Biochemist: The target is a pyridoxamine 5'-phosphate oxidase N-terminal domain-containing protein from Actinomycetes.

Target sequence: MHETPDELRELQTLLDASLSRSTDHLRSIISSDNTVGAAQLVDILTGMRVLALSTVTASGEPRISAVDGHFLHGKWVFGTARAAAKARHLAARPAASVAHIQGEELGVFTHGTVEILNPLDGPRADDWPELVAHFKTIYGDDAFDWDAEVVYYRLHPHWMTVFAPNSAQSR

Starting nanobody, numbered sequentially: QVQLQESGGGLVQPGGSLRLSCAASGTDAGRYFVGWYRQAPGKERELVASILFYATADYAESVEGRFTISRDNVKNTLYLQMNSLKPEDTAMYYCRDPPTDSWGQGTQVTVSS

The two are predicted to dock like this:
Amino acid sequence: MHETPDELRELQTLLDASLSRSTDHLRSIISSDNTVGAAQLVDILTGMRVLALSTVTASGEPRISAVDGHFLHGKWVFGTARAAAKARHLAARPAASVAHIQGEELGVFTHGTVEILNPLDGPRADDWPELVAHFKTIYGDDAFDWDAEVVYYRLHPHWMTVFAPNSAQSR
Amino acid sequence: QVQLQESGGGLVQPGGSLRLSCAASGTDAGRYFVGWYRQAPGKERELVASILFYATADYAESVEGRFTISRDNVKNTLYLQMNSLKPEDTAMYYCRDPPTDSWGQGTQVTVSS
Repeated sequence: MHETPDELRELQTLLDASLSRSTDHLRSIISSDNTVGAAQLVDILTGMRVLALSTVTASGEPRISAVDGHFLHGKWVFGTARAAAKARHLAARPAASVAHIQGEELGVFTHGTVEILNPLDGPRADDWPELVAHFKTIYGDDAFDWDAEVVYYRLHPHWMTVFAPNSAQSR
Repeated sequence: QVQLQESGGGLVQPGGSLRLSCAASGTDAGRYFVGWYRQAPGKERELVASILFYATADYAESVEGRFTISRDNVKNTLYLQMNSLKPEDTAMYYCRDPPTDSWGQGTQVTVSS
């Protein structure tokens, strides 16, 4: 899937606003030489990316677990078993964070709130058929025969930063 | 047809460990969604742990931090490492391939002093 011009502008606005609201220390670390704009970011995040997902328990304790992340239309999409602990955490407290890290070369950090795409007791997200079709191209035609057992989320970001120190040296 | 064979169950003291194995055979074994389930006497079958796609490992809250699911795609084998076992973990443990709704015959885990 390719982002529209409006989606790229929205993502760029998020990246700029996140950095402008950050501490002086973070701004001293993130510069034009070690970050990327929205257009380059969506290219870098093409395909499945393993995410470290942070959720919060009822007692306020953080938990980290891995999920298969797909960056689609400027937002992360991922799934988990409906009976999983992380699904219970997100149902009660939908604030979540994800990170994608590749050694010292790339860090993508996102904070936001999850939306359930395929609730059991309500309408599916409007773009659910598009998402299912997309995932079948990646995982095969029998993917998603487990809809009753797996819940899917979209993370709506309110903050996002990218550290990419080799991005300016492409060539 | 997917065929599943569990092993590794047994009798263990509280606080002990066991490692369960599930050998999968047949077409498309070890696919995108596989898991361990358990059933204690008089209770309904429940999810223990599952793997979705490549990286998504999921756990029931009752076992999180104590159990670890893993998969060897070369051997088509699913594992469940069970640490810090409690009497409430006593159950028949089954591996399952949800896309084909295939179950193994189960392996008994008994945690008793």

Structural biologist: Every structure and outcome here is a computational prediction, not an assay measurement.

Biochemist: The binder's Y32, in CDR1, rests against target Y139 and W146. Where does Y to L at position 32 stand relative to the start?

Structural biologist: Ahead, as predicted binding goes, so it becomes the reference. Leucine keeps both contacts, suggesting a smaller hydrophobic side chain suffices.

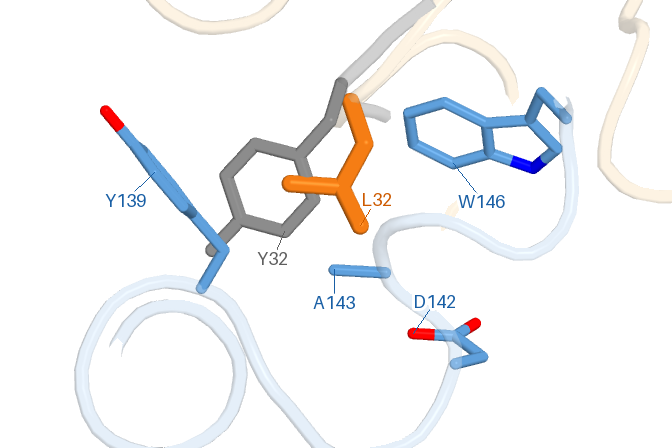
Y to L at position 32, with the old side chain gray, the new orange, and target residues including Y139 and W146 blue. Throughout, dashed lines are the polar contacts of just the one model drawn; a bond that most other predictions lack is treated as absent in the text.

Biochemist: In CDR2, Y54 touches target M48 and Y139, and its backbone hydrogen-bonds to D68. How would Y to G at position 54 fare?

Structural biologist: Likely far worse than the reference. No reliable pose emerges; the ring probably supplies important hydrophobic packing.

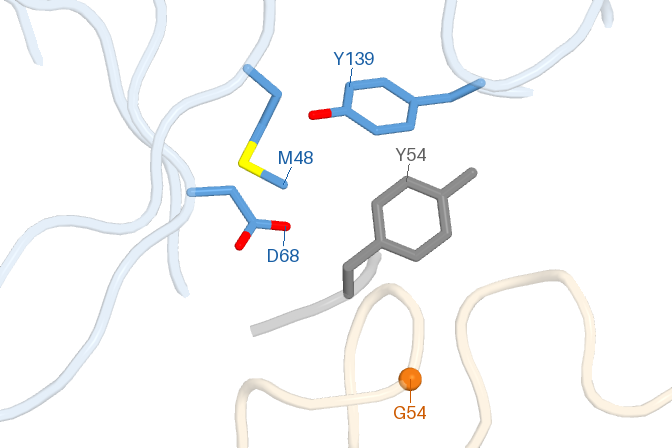
Y to G at position 54, with target M48, D68 and Y139.

Biochemist: Neighbouring F53 contacts target D68, Y139, W146 and Y152. Should I expect F to I at position 53 to change binding?

Structural biologist: Yes, much for the worse in the prediction, which finds no convincing pose. Branched isoleucine may fit poorly where a flat ring sits.

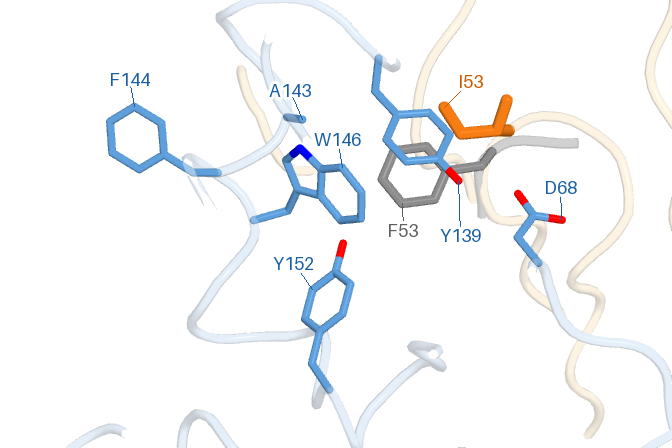
F to I at position 53, with target Y139, W146 and Y152.

Biochemist: How do you rate F to G at position 53, removing that ring altogether?

Structural biologist: Beneficial, most likely, and it carries forward. Glycine only grazes target D68 and Y139, and binder T56 loses two hydrogen bonds to D68. Contacts don't explain the gain; perhaps the loop turns more easily.

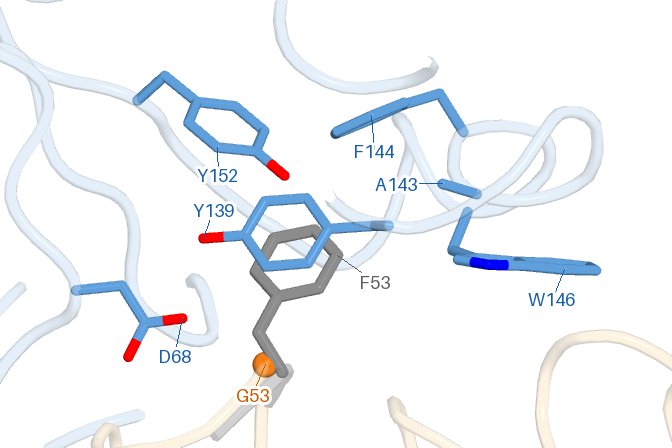
F to G at position 53, with target D68, Y139 and W146.

Biochemist: In CDR3, P99 lies against target W146. Would P to R at position 99 make the binder better?

Structural biologist: Probably not; it looks far worse. Arginine touches target D145 and salt-bridges D142, but leaves W146, while binder E64 loses its bridge to target R63. Proline's rigidity may matter more than the new charge pair.

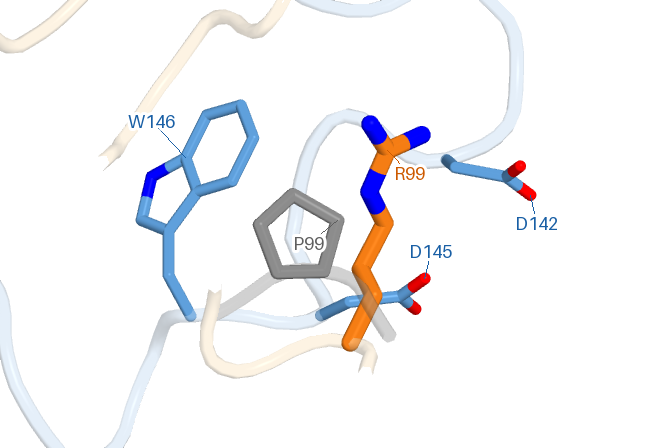
P to R at position 99, with target D142, D145 and W146.

Biochemist: Where does P to Y at position 99 stand?

Structural biologist: Predicted behind the reference. Tyrosine trades target W146 for packing against D142 and a hydrogen bond to its backbone. Binder E64 again loses its bridge, possibly reflecting a shifted fit.

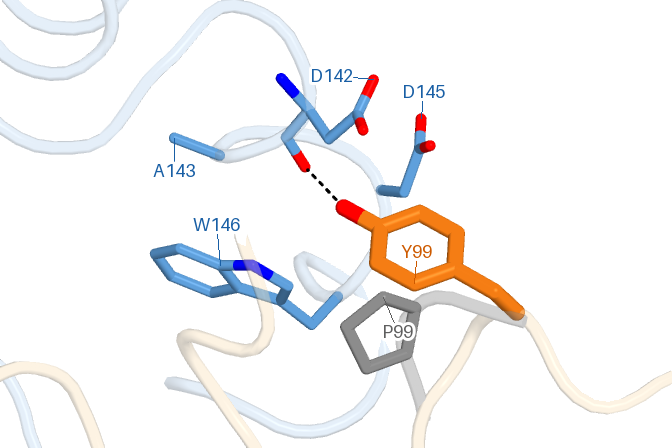
P to Y at position 99, with target D142 and W146.

Biochemist: CDR2's T56 touches target V67 and hydrogen-bonds to the D68 backbone. How would T to N at position 56 fare?

Structural biologist: Likely worse. Asparagine keeps V67 but bonds to target G79, T80 and K86 instead, while binder A57, E61 and E64 each lose a contact. The redirected bonds may unsettle that stretch.

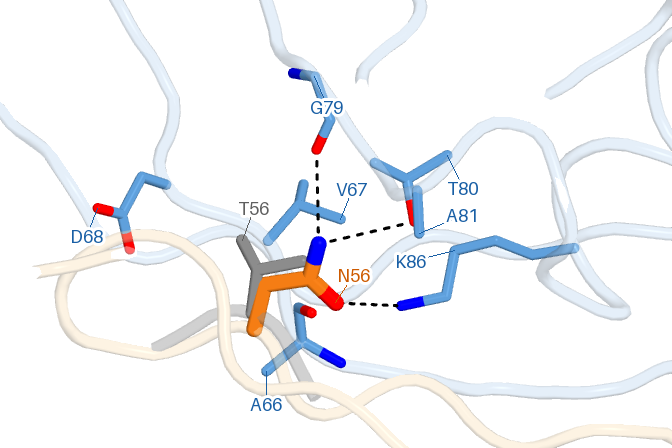
T to N at position 56, with target V67, D68, T80 and K86.

Biochemist: Back at the proline beside target W146, should P to S at position 99 leave binding intact?

Structural biologist: I expect a change for the worse. Serine makes no lasting contact, although binder L32 now reaches W146. All three replacements suggest that proline helps shape the loop.

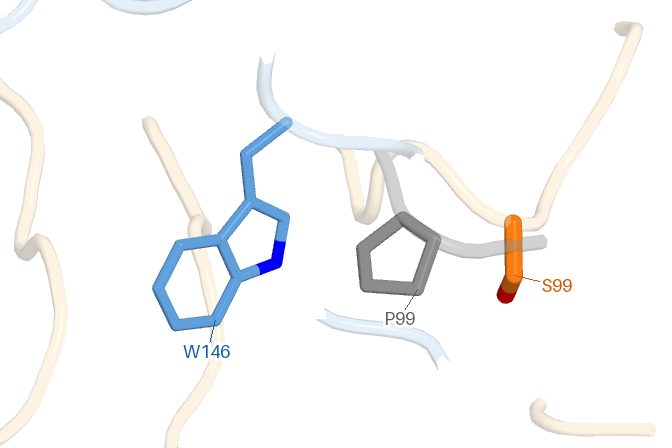
P to S at position 99, with target W146.

Biochemist: CDR2's Y59 pairs backbone to backbone with target A85. How do you rate Y to D at position 59?

Structural biologist: Harmful, most likely. Aspartate merely brushes target A84 and A85, and binder A57 and D58 lose hydrogen bonds. Despite added CDR1 packing, this segment seems to sit less well.

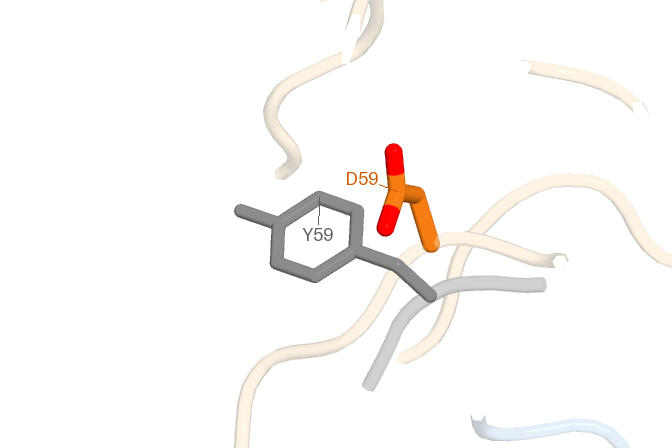
Y to D at position 59, with no target residue near enough to draw.

Biochemist: CDR1's F33 meets target W146, E149 and V150. Would F to W at position 33 improve the binder?

Structural biologist: Probably not; it looks unchanged, so phenylalanine stays. Tryptophan keeps the same partners, while binder L52 and P99 each lose a contact. Either aromatic apparently serves.

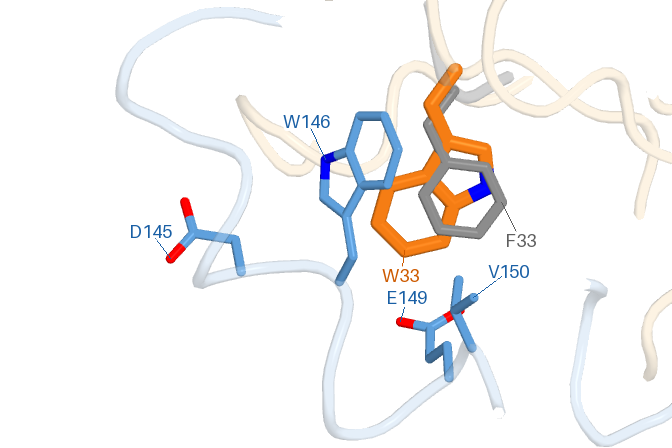
F to W at position 33, with target W146, E149 and V150.

Biochemist: Returning to the tyrosine paired with target A85, where does Y to W at position 59 stand?

Structural biologist: Predicted level with the reference, and not kept. Tryptophan preserves the backbone bond and adds contact with target S65. An aromatic may support this backbone better than aspartate does.

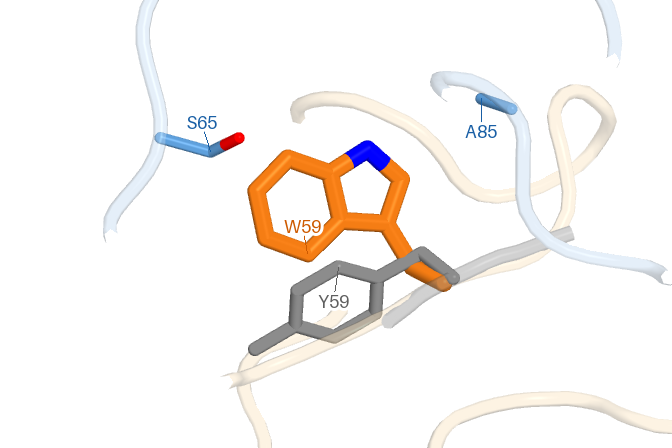
Y to W at position 59, with target S65 and A85.

Biochemist: CDR2's L52 nestles against target G79, T80 and V150. How would L to R at position 52 fare?

Structural biologist: Likely worse. Arginine reaches target W146, V150 and Y152, hydrogen-bonding to the last, but leaves G79 and T80. Placing a charge among hydrophobic groups probably costs more than the bond repays.

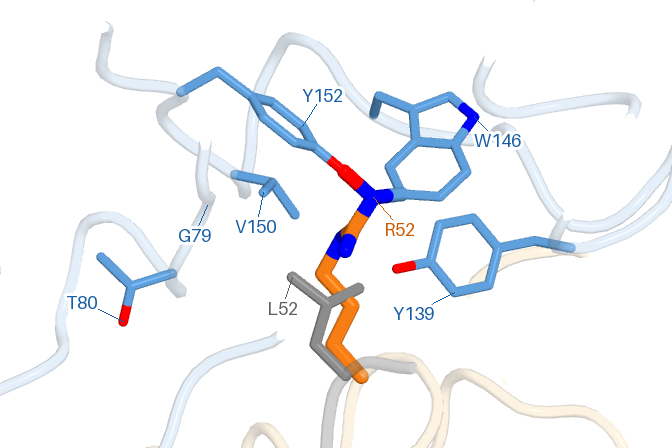
L to R at position 52, with target T80, W146, V150 and Y152.

Biochemist: CDR3's P98 touches target W146. Should I expect P to M at position 98 to change binding?

Structural biologist: Yes, for the better by prediction, making this variant the reference. Methionine reaches target F144, binder F33 shifts from target E149 and V150 toward Y139, and binder T56 regains a backbone bond to D68. The flexible hydrophobic chain may help directly or through those adjustments.

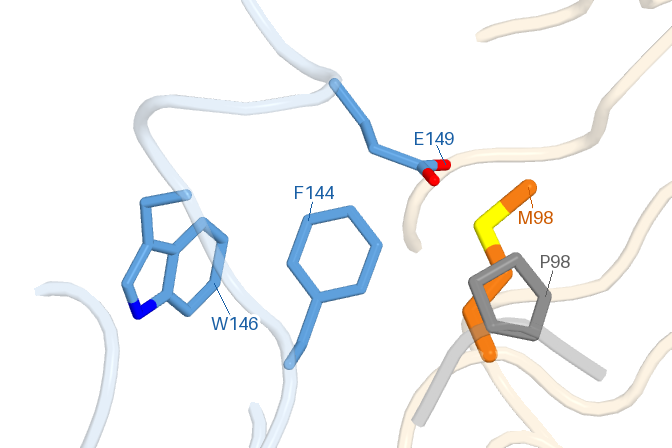
P to M at position 98, with target F144, W146 and E149.

Biochemist: CDR2's A55 touches target V50, and its backbone bonds to D68. How do you rate A to W at position 55?

Structural biologist: Neutral, most likely, so alanine stays. Tryptophan retains both interactions and adds target A66. There appears to be room for bulk but little reward.

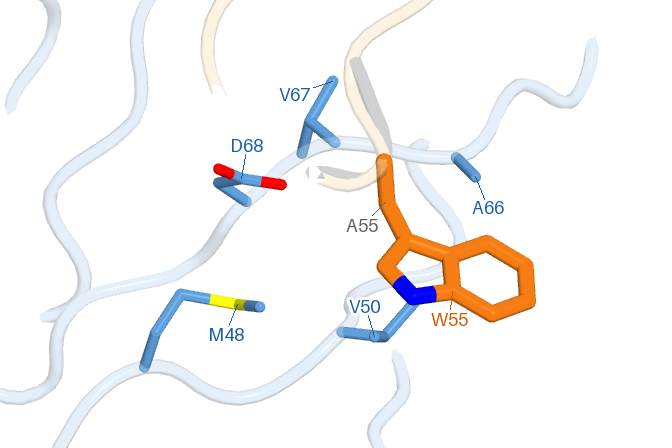
A to W at position 55, with target V50, A66 and D68.

Biochemist: Nearby, A57 hydrogen-bonds through its backbone to target K86. Would A to D at position 57 help?

Structural biologist: Probably not; it looks unchanged and isn't adopted. The same bond persists, presumably because it needs no particular side chain.

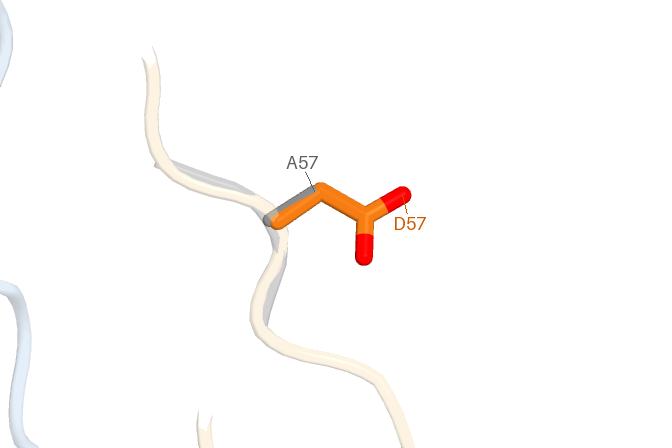
A to D at position 57, with no target residue within drawing range.

Biochemist: CDR2's D58 hydrogen-bonds to target T80 and A81, touches A84 and salt-bridges K86. Where does D to F at position 58 stand?

Structural biologist: Behind the reference in the prediction. Phenylalanine lies against target A81, A83 and A84, but cannot make those polar interactions. Binder A57 and Y59 also lose their backbone bonds, suggesting aspartate anchors the segment.

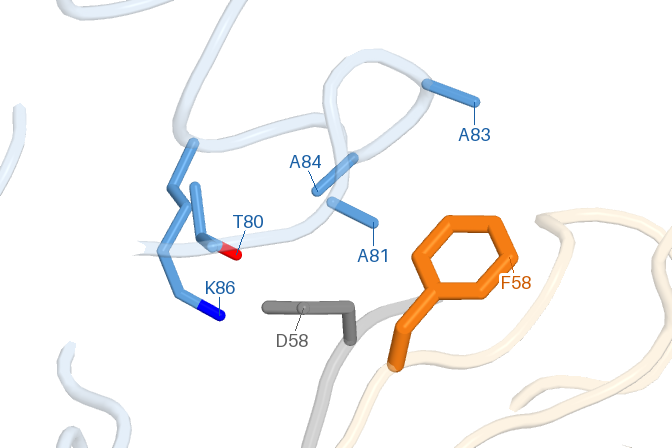
D to F at position 58, with target T80, A81, A84 and K86.

Biochemist: The binder's G53 only skims target D68 and Y139. How would G to L at position 53 fare?

Structural biologist: Likely far worse, even though leucine contacts both and W146 too. As with isoleucine, a branched aliphatic chain may strain the loop's fit.

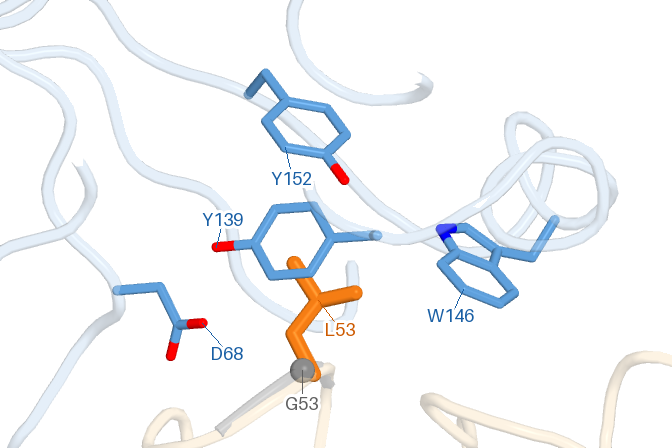
G to L at position 53, with target D68, Y139 and W146.

Biochemist: The binder's T56 touches target V67 and hydrogen-bonds with D68. Should T to R at position 56 leave binding intact?

Structural biologist: I expect a large change for the worse. Arginine loses those interactions and scarcely reaches target A66. It is probably too long for threonine's place.

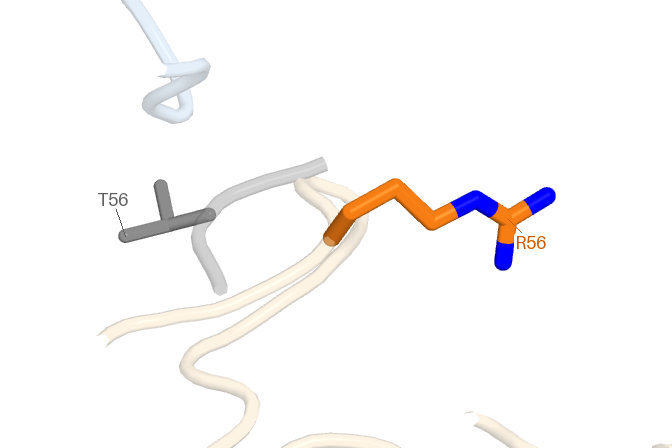
T to R at position 56, with the old binder overlaid on the new pose and no target residue close enough to show.

Biochemist: Which design is best overall?

Structural biologist: The one with three mutations: Y to L at position 32, F to G at position 53 and P to M at position 98. It is predicted to bind far better than the start, with a confidently modelled interface.

Final sequence: QVQLQESGGGLVQPGGSLRLSCAASGTDAGRLFVGWYRQAPGKERELVASILGYATADYAESVEGRFTISRDNVKNTLYLQMNSLKPEDTAMYYCRDMPTDSWGQGTQVTVSS

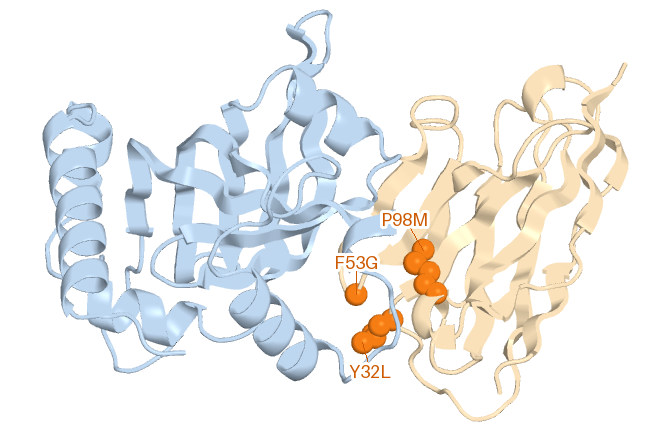
The final complex, with the target pale blue, the binder pale orange and the changed side chains as orange spheres.

Biochemist: What does this target want from a binder?

Structural biologist: The predictions favor an interface built around CDR2: hydrophobic leucine at 52, glycine at 53, tyrosine at 54 against target M48 and Y139, compact threonine at 56 beside target D68, and aspartate at 58 pairing with target K86. Binder positions 55 and 57 bond through their backbones and tolerate the replacements tried, while 33 and 59 accept a larger aromatic. Around the target's Y139, F144 and W146, the preference is for leucine at 32, methionine at 98 and proline at 99.

They disfavor leucine or isoleucine at 53, stripping the ring from 54, arginine at 52, asparagine or arginine at 56, phenylalanine at 58, aspartate at 59 and replacing P99. Preserving loop shape and the polar anchors appears to matter more than adding contacts.